# Mutating a nanobody against an F-box domain-containing protein

The target is an F-box domain-containing protein from *Lichtheimia ramosa*.

Target sequence: MTWVALEELLETLESASAKGHHDQVLVDSTAACIQLTQLYVRFLDLRAKTLAIRGQFDRALDDTATMQQLAPTSALSYLREGYIHDMRGLRREAIRVYDQGLNQVSTEDPAYQLVVKAKSSSEEALNYRLDFMSRLPPDILSNIVPRFVGDAAISSAKVYPYLDVSRTWHRVIPTMTSLHFYFGSTTDFGSRT

Starting nanobody, numbered sequentially along the chain: DVQLVESGGGLVQPGGSLRLSCAYSGSGYSLASADWYRQAPGKERELVAGIVVYPDPDADSTNYADSVKGRFTISRDSAKNTVYLQMNSLKPEDTAVYYCNAVLLRGATYSSYWGQGTQVTVSS

Computed backbone of the complex, before any changes:
Amino acid sequence: MTWVALEELLETLESASAKGHHDQVLVDSTAACIQLTQLYVRFLDLRAKTLAIRGQFDRALDDTATMQQLAPTSALSYLREGYIHDMRGLRREAIRVYDQGLNQVSTEDPAYQLVVKAKSSSEEALNYRLDFMSRLPPDILSNIVPRFVGDAAISSAKVYPYLDVSRTWHRVIPTMTSLHFYFGSTTDFGSRT
Amino acid sequence: DVQLVESGGGLVQPGGSLRLSCAYSGSGYSLASADWYRQAPGKERELVAGIVVYPDPDADSTNYADSVKGRFTISRDSAKNTVYLQMNSLKPEDTAVYYCNAVLLRGATYSSYWGQGTQVTVSS
């Protein structure tokens, strides 16, 4: 629908209103409002997607919130917001939004199962991350790291020789979230300088 | 109108390979998800493999029935509007009619479509 065609429709309905054709005006203006709202939601979805790609997540989420207000039973906004959270690795937030969508979207909507699948994907990603961390040998690392670094005031001179001996563990240890706590801050390593 | 067409079925010996294709047509449609189902004679239709499509193809999520894990691979090519099922190490129990179900997005509306099916026969 072009802007010219939309303006012509509005003029037609204004003329019908002036002639007292109130039932026609109600039916046709309601249909136009529905279609314009659907177009607005489509533009918001494209903008939210583009903003998220550019890392402007707060602005993207403002747009998905507006989409949810305008079309609360449409899956589009919940899938868009959930994907934005998934892009950021915020799996719990994605799952929460998908659950919100499952409460609002009709089970007869073809997109209902898509929301179910998207939630399951985020749950699997969350469980994989937690399972990966739990499969690291924390008791072995706990026995190795404390023995080599000791409970003496940790200095970078005491830690570096042990990290150099195990190049594999040197690469793994800095990436583990729980062992990052064992080393405290990176300034302990930087104190050598 | 959307048309969804499966192809690539046929007769193959045990241990062989086939690649099924599921092509969708229609202006302005994009793939949101797809599933491959199969139905053997006298059995209920069962899910074989599924894919959830994301803007980054590396973020796509796939899932498989236990009976096909490690042998079958689902993938998509958005430029060709096609979903694939690569079937390796085929067994007689893989004999079935294979159906593609695609959820497509156009504008703000999701719609689900089924193909007519393609026969896969693994015989020895």

All structures and binding outcomes below are computational predictions, and none has been measured.

## Round 1: Y to N at position 54

The nanobody's Y54, in CDR2, rested against the target's Y83. With N in its place, predicted affinity was lower. N54 still reached Y83, but a small amide probably offered less packing surface than an aromatic ring.

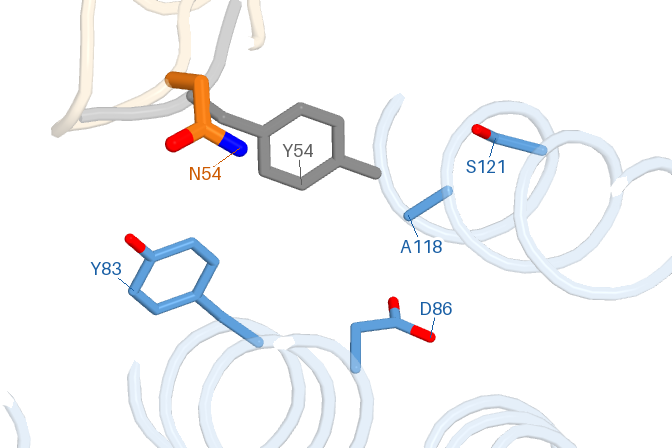
Y to N at position 54 near target Y83, with the old side chain gray, the new one orange and target residues blue. Each close-up shows one of several predicted models, with close polar atoms joined by dashes; some don't hold up in repeat predictions, and the text doesn't count them.

## Round 2: V to I at position 103

V103, in CDR3, only grazed the target's P110. The mutation to I came out ahead in the prediction and became the running best. I103 touched P110 just as lightly, so the contacts did not explain the gain.

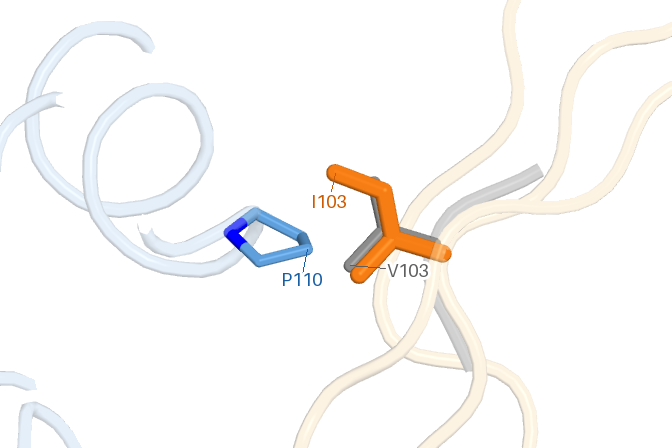
V to I at position 103, beside target P110.

## Round 3: Y to M at position 110

The nanobody's Y110, in CDR3, lay on a nonpolar patch formed by the target's L76, L79, A111 and L114. Replacing it with M was predicted to destabilize the complex greatly, and no reliable binding arrangement emerged. M is hydrophobic too, but its flexible chain may have been a poor substitute for a broad, rigid ring.

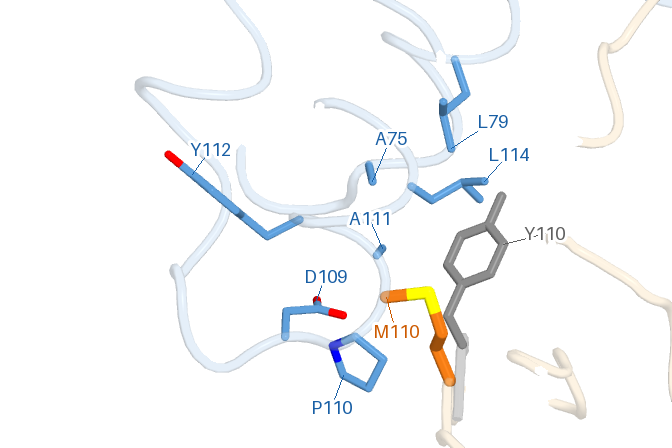
Y to M at position 110, overlaid on the earlier pose near target A75, L79, A111 and L114.

## Round 4: Y to F at position 110

This mutation removed only the hydroxyl from the ring that covered the target's nonpolar patch. Predicted affinity was lower. F110 kept the contacts with target L76, L79, A111 and L114, suggesting that the ring held the pose while the hydroxyl added something those contacts did not reveal.

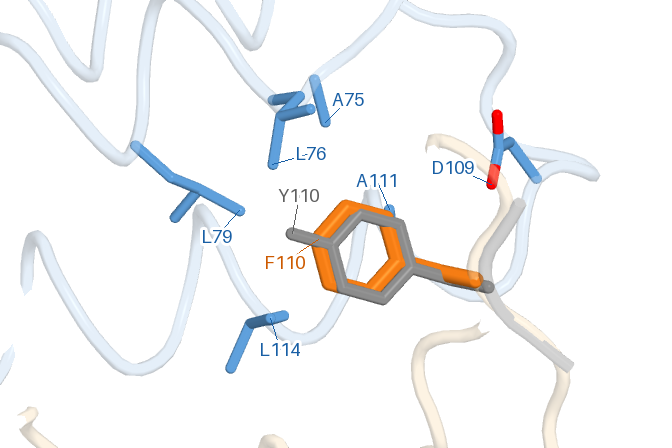
Y to F at position 110, among target L76, L79, A111 and L114.

## Round 5: L to K at position 105

L105, in CDR3, leaned on the target's L76. With K there, predicted affinity was essentially unchanged, and the running best kept L. K105 formed a salt bridge with target D45 but also approached the positively charged R80. Repulsion and the lost leucine packing may have cancelled the new attraction.

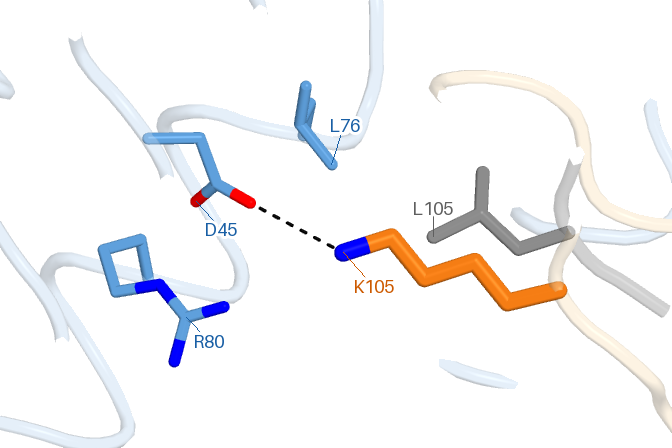
L to K at position 105, with target D45, L76 and R80.

## Round 6: S to F at position 112

The small S112 of CDR3 sat against P110, in a target loop. The F variant fell far behind in the prediction. F112 still met P110 and found no new partner. The ring may have been too bulky here, although the contacts alone did not account for so large a loss.

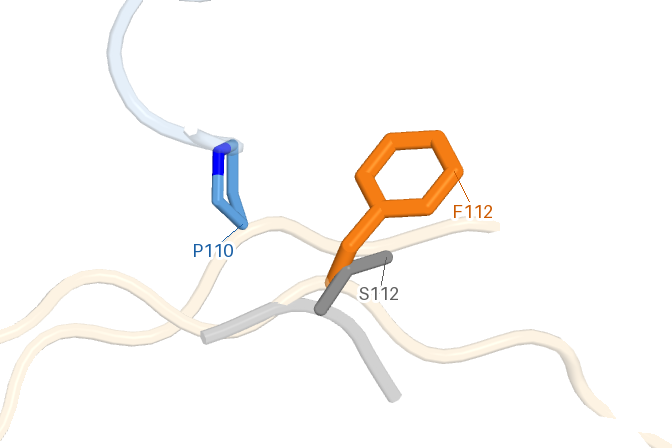
S to F at position 112, next to target P110.

## Round 7: D to Q at position 35, P to E at position 55, S to T at position 111

D35, in CDR1, made a salt bridge with the target's K117. P55, in CDR2, contacted target K49 and Y83, while S111, in CDR3, brushed target P110. Together, the mutations were predicted to destabilize the complex severely, leaving no dependable pose. Losing the charge pair or proline's backbone rigidity could have mattered, but neither was tested alone.

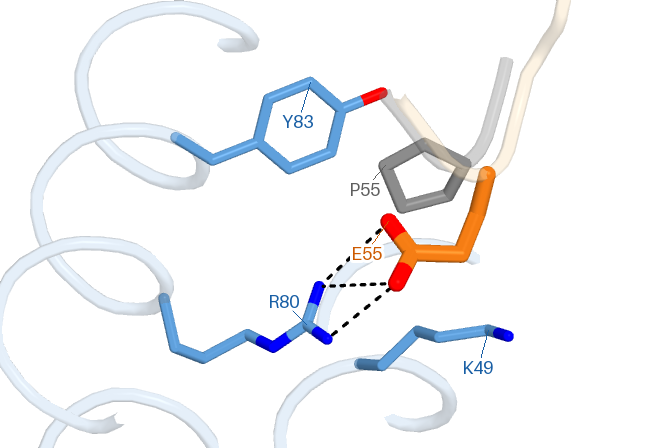
P to E at position 55, with target K49, R80 and Y83.

## Round 8: A to R at position 59

A59, in CDR2, made only glancing contact with the target's Y83. The R variant came out level in the prediction and was not kept. R59 lay along target Y83 and M87 and hydrogen-bonded to the M87 backbone. The cost of immobilizing a long, charged side chain may have offset these additions.

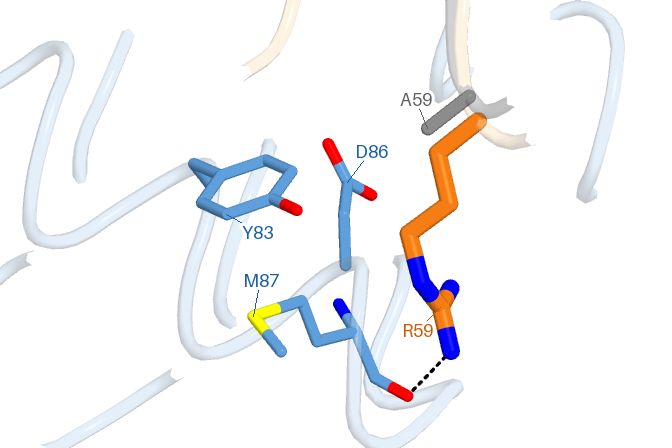
A to R at position 59, with target Y83, D86 and M87.

## Round 9: D to E at position 56

D56, also in CDR2, scarcely reached the target's Y83. Lengthening it to E left predicted affinity about the same, so D stayed. E56 extended to target M87, but a carboxylate probably gained little from that nonpolar neighbor.

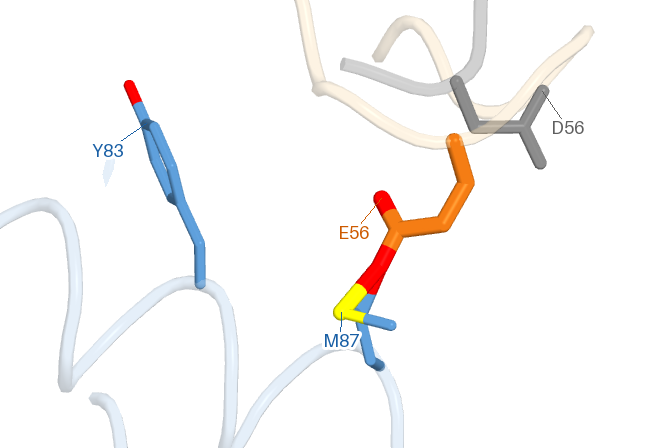
D to E at position 56, near target Y83 and M87.

## Round 10: D to E at position 56, Y to W at position 110, S to T at position 112

In the running best, D56 grazed the target's Y83, Y110 covered its nonpolar patch and S112 met its P110. This combination came out behind in the prediction. The backbone of E56 hydrogen-bonded to Y83, W110 retained the patch contacts and T112 only brushed P110. Since E56 alone had been neutral, the CDR3 mutations were the likelier cause, though their effects could not be separated.

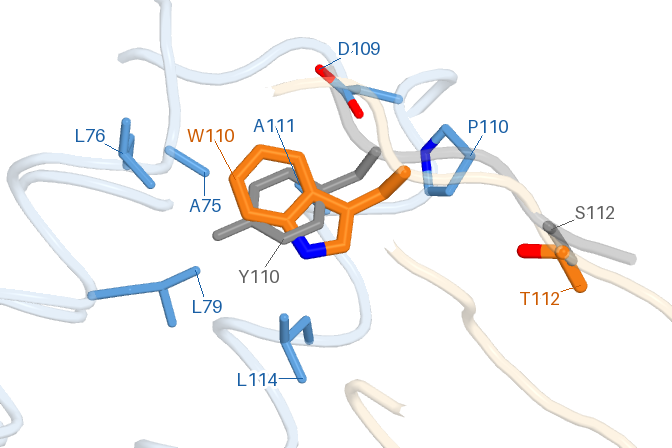
Y to W at position 110 and S to T at position 112, near target L76, L79, P110 and L114.

## Round 11: V to Y at position 52, Y to S at position 110, S to G at position 112

V52, in CDR2, rested on the target's K117, while Y110 and S112 held the nonpolar patch and target P110, respectively. Predicted affinity was lower for the triple mutant.

The nanobody shifted. Y52 contacted target L114, K117 and A118, S110 hydrogen-bonded to target D109 and the A111 backbone, and G112 hardly touched P110. The nanobody's Y54 moved from target Y83 to L76 and L79. Its D56 gained a hydrogen bond to Y83, while its framework S61 lost one to target S121. The rearrangement may have partly compensated for the missing ring at position 110.

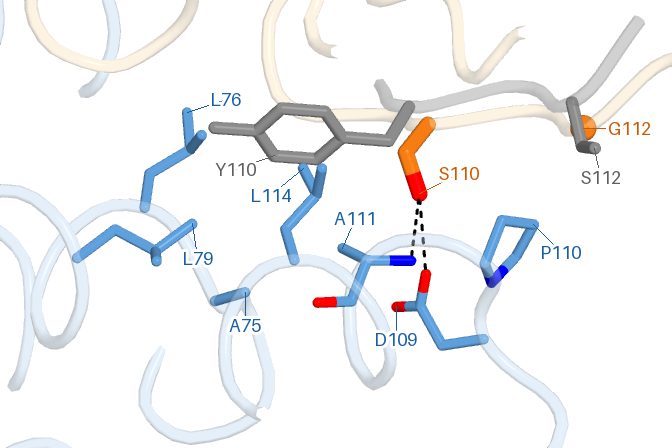
Y to S at position 110 and S to G at position 112, near target D109, P110 and A111.

## Round 12: Y to R at position 110

Here a positively charged side chain replaced the ring lying on target L76, L79, A111 and L114. Predicted affinity was far lower, and the complex had no trustworthy pose. Burying a charge against such a nonpolar surface was probably costly.

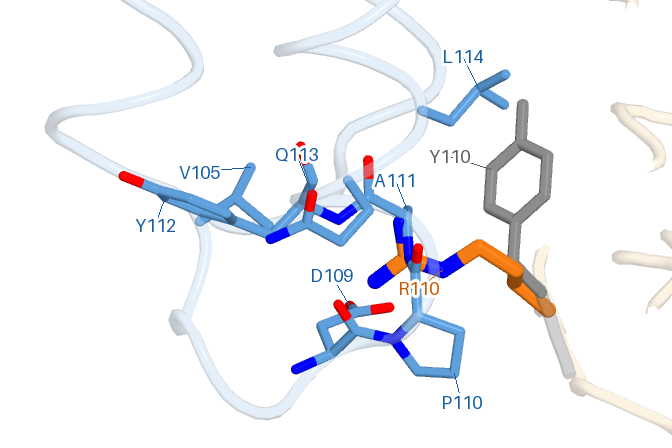
Y to R at position 110, overlaid on the earlier pose near target D109, P110, A111 and L114.

## Round 13: Y to F at position 54, D to Y at position 56, Y to I at position 110

Y54 lay against the target's Y83, D56 skimmed the same residue, and Y110 spanned the nonpolar patch. The three mutations were predicted to destabilize the complex substantially. F54 contacted target Y83 and A118, and Y56 contacted Y83 and M87. I110 kept target A111 and L114 but lost L76 and L79. That incomplete coverage was a plausible cause, although this round did not isolate it.

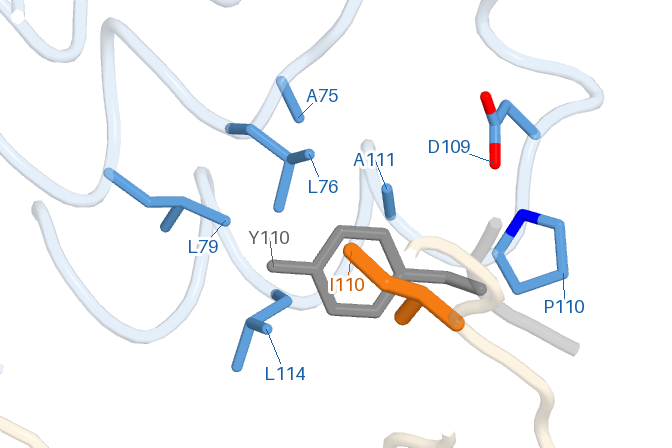
Y to I at position 110, with target L76, L79, A111 and L114.

## Round 14: D to Y at position 56

This time D56, with its faint contact to the target's Y83, was mutated alone. Y was predicted to stabilize the complex and joined I103 in the running best. Y56 settled against target M87, where an aromatic ring likely suited the methionine better than either D or E. The preceding round's loss therefore probably arose from its other mutations.

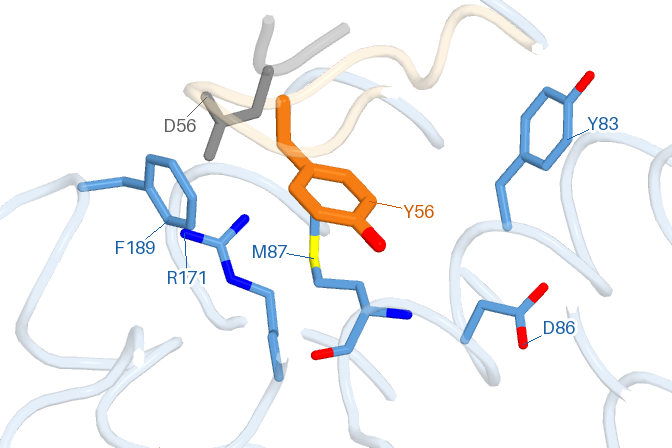
D to Y at position 56, near target Y83, D86 and M87.

## Round 15: Y to Q at position 56, D to E at position 58, Y to V at position 110

Y56 rested on the target's M87, its CDR2 neighbor D58 had no consistent partner, and Y110 occupied the nonpolar patch. The variant came out far behind in the prediction, without a credible pose. Removing both aromatic rings probably cost too much packing, but the share of each mutation remained unknown.

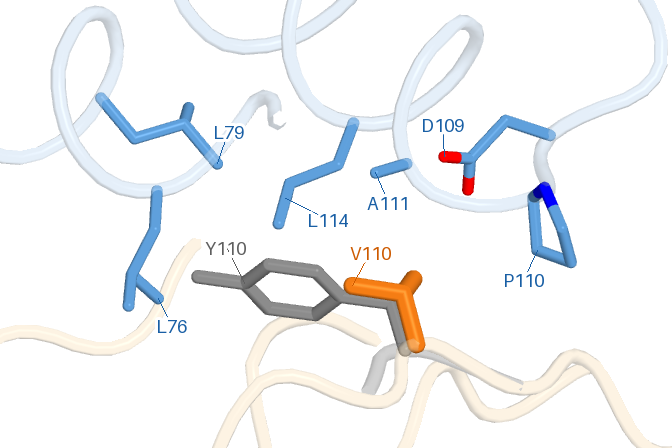
Y to V at position 110, overlaid on the earlier pose near target L76, L79, A111 and L114.

## Round 16: S to R at position 30, V to D at position 52, P to F at position 57

Neither S30 in CDR1 nor P57 in CDR2 had a stable contact with the target, while V52 leaned on target K117. Predicted affinity was higher, and all three mutations entered the running best.

In a shifted pose, F57 nestled among the target's helical residues K49, A52, I53, Y83 and M87. D52 formed a salt bridge with K117, as the nanobody's D35 lost its own. R30 lay against target R42 despite their like charges. Elsewhere on the nanobody, Y54 gained a hydrogen bond to target D45, and S33 gave up its bond to K117 and replaced A32 against target L114. Burial of F57 and the new charge pair were plausible sources of the gain, but no mutation was tested separately.

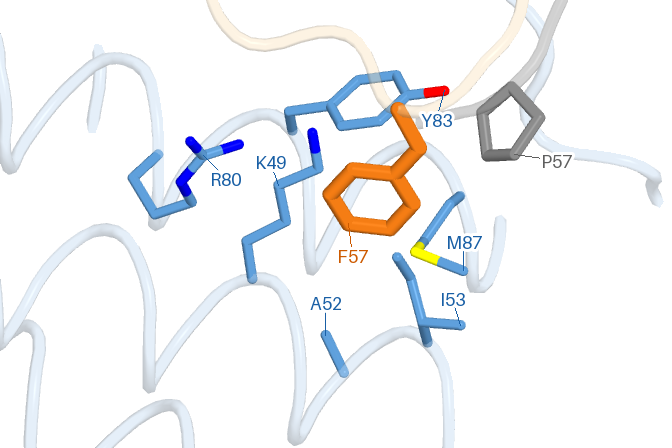
P to F at position 57, with the old binder overlaid on the new pose near target K49, A52, I53, Y83 and M87.

## Round 17: V to N at position 53, Y to F at position 54, G to L at position 107

V53, in CDR2, had no regular partner. Y54 now contacted target D45, L76, L79 and R80, hydrogen-bonding to D45 and the L76 backbone. G107, in CDR3, lightly touched target Q38, R42 and L76. The combination was predicted to destabilize the complex.

N53 found no steady contact, F54 kept only L76 and L79, and L107 met target Q38 and L39. As the pose moved, the nanobody's L105 left L76 for R42, and its S33 and D52 lost packing. Removing the Y54 hydroxyl may have hurt, as may adding bulk at position 107.

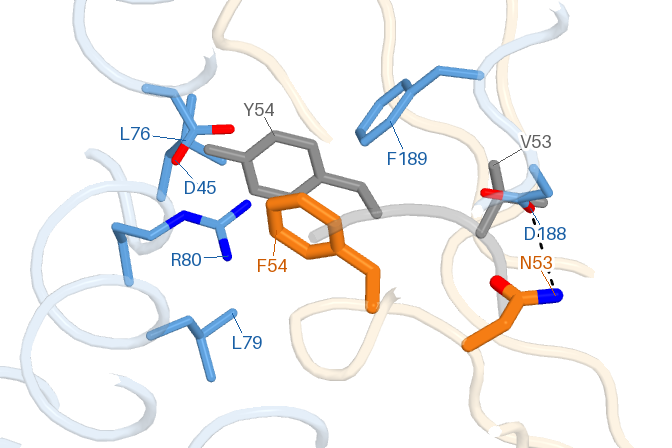
Y to F at position 54 and V to N at position 53, near target D45, L76, L79 and R80.

## Round 18: Y to S at position 110

In the running best, Y110 covered target A75, L76, A111 and L114. With S alone substituted, predicted affinity was much lower and no convincing pose formed. A hydroxyl without the ring apparently could not hold this patch. S110 had retained a pose in round 11, but in a different sequence that included Y52.

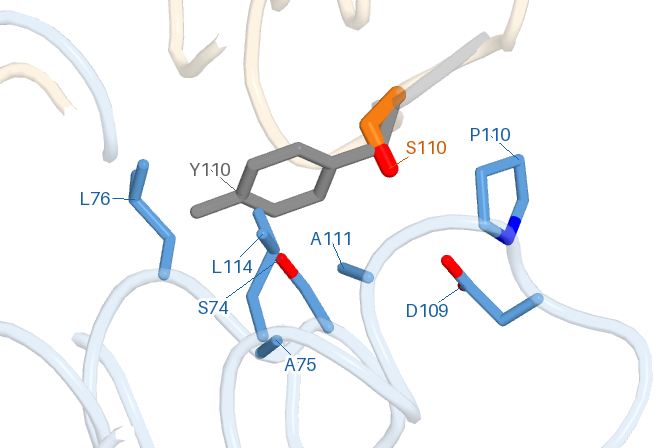
Y to S at position 110, overlaid on the earlier pose near target A75, L76, A111 and L114.

## The overall best design

The design from round 16 was the overall best, far ahead of the start in the prediction and with a confidently modelled interface. It carried S to R at position 30, V to D at position 52, D to Y at position 56, P to F at position 57 and V to I at position 103.

Final sequence: DVQLVESGGGLVQPGGSLRLSCAYSGSGYRLASADWYRQAPGKERELVAGIDVYPYFDADSTNYADSVKGRFTISRDSAKNTVYLQMNSLKPEDTAVYYCNAILLRGATYSSYWGQGTQVTVSS

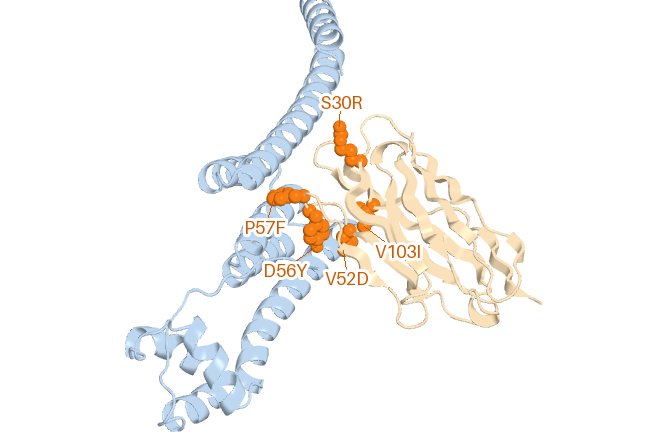
The whole final complex, with the target pale blue, the nanobody pale orange and side chains that differ from the start as orange spheres.

## What this target wants from a binder

The predictions favored Y at nanobody position 110, covering the target's nonpolar patch around L76, A111 and L114. Every variant that replaced it fell behind. Nearby, they favored I103, which finally lay against target P110 and L114, and a small S at position 112.

In CDR2, the favored design presented aromatic side chains to the target's helices: Y54 packed and hydrogen-bonded around D45 and L76, Y56 ended up against Y83, and F57 sat between K49, I53 and M87. Its P55 contacted target L79, R80 and Y83. An acidic nanobody residue paired with target K117 both at the start (D35) and at the end (D52), although the evidence for D52, F57 and R30 came only as a group.

The predictions argued against losing the ring or adding a charge at position 110, replacing Y54, and placing a bulky ring at position 112. New polar contacts from K105 or R59 brought no predicted benefit.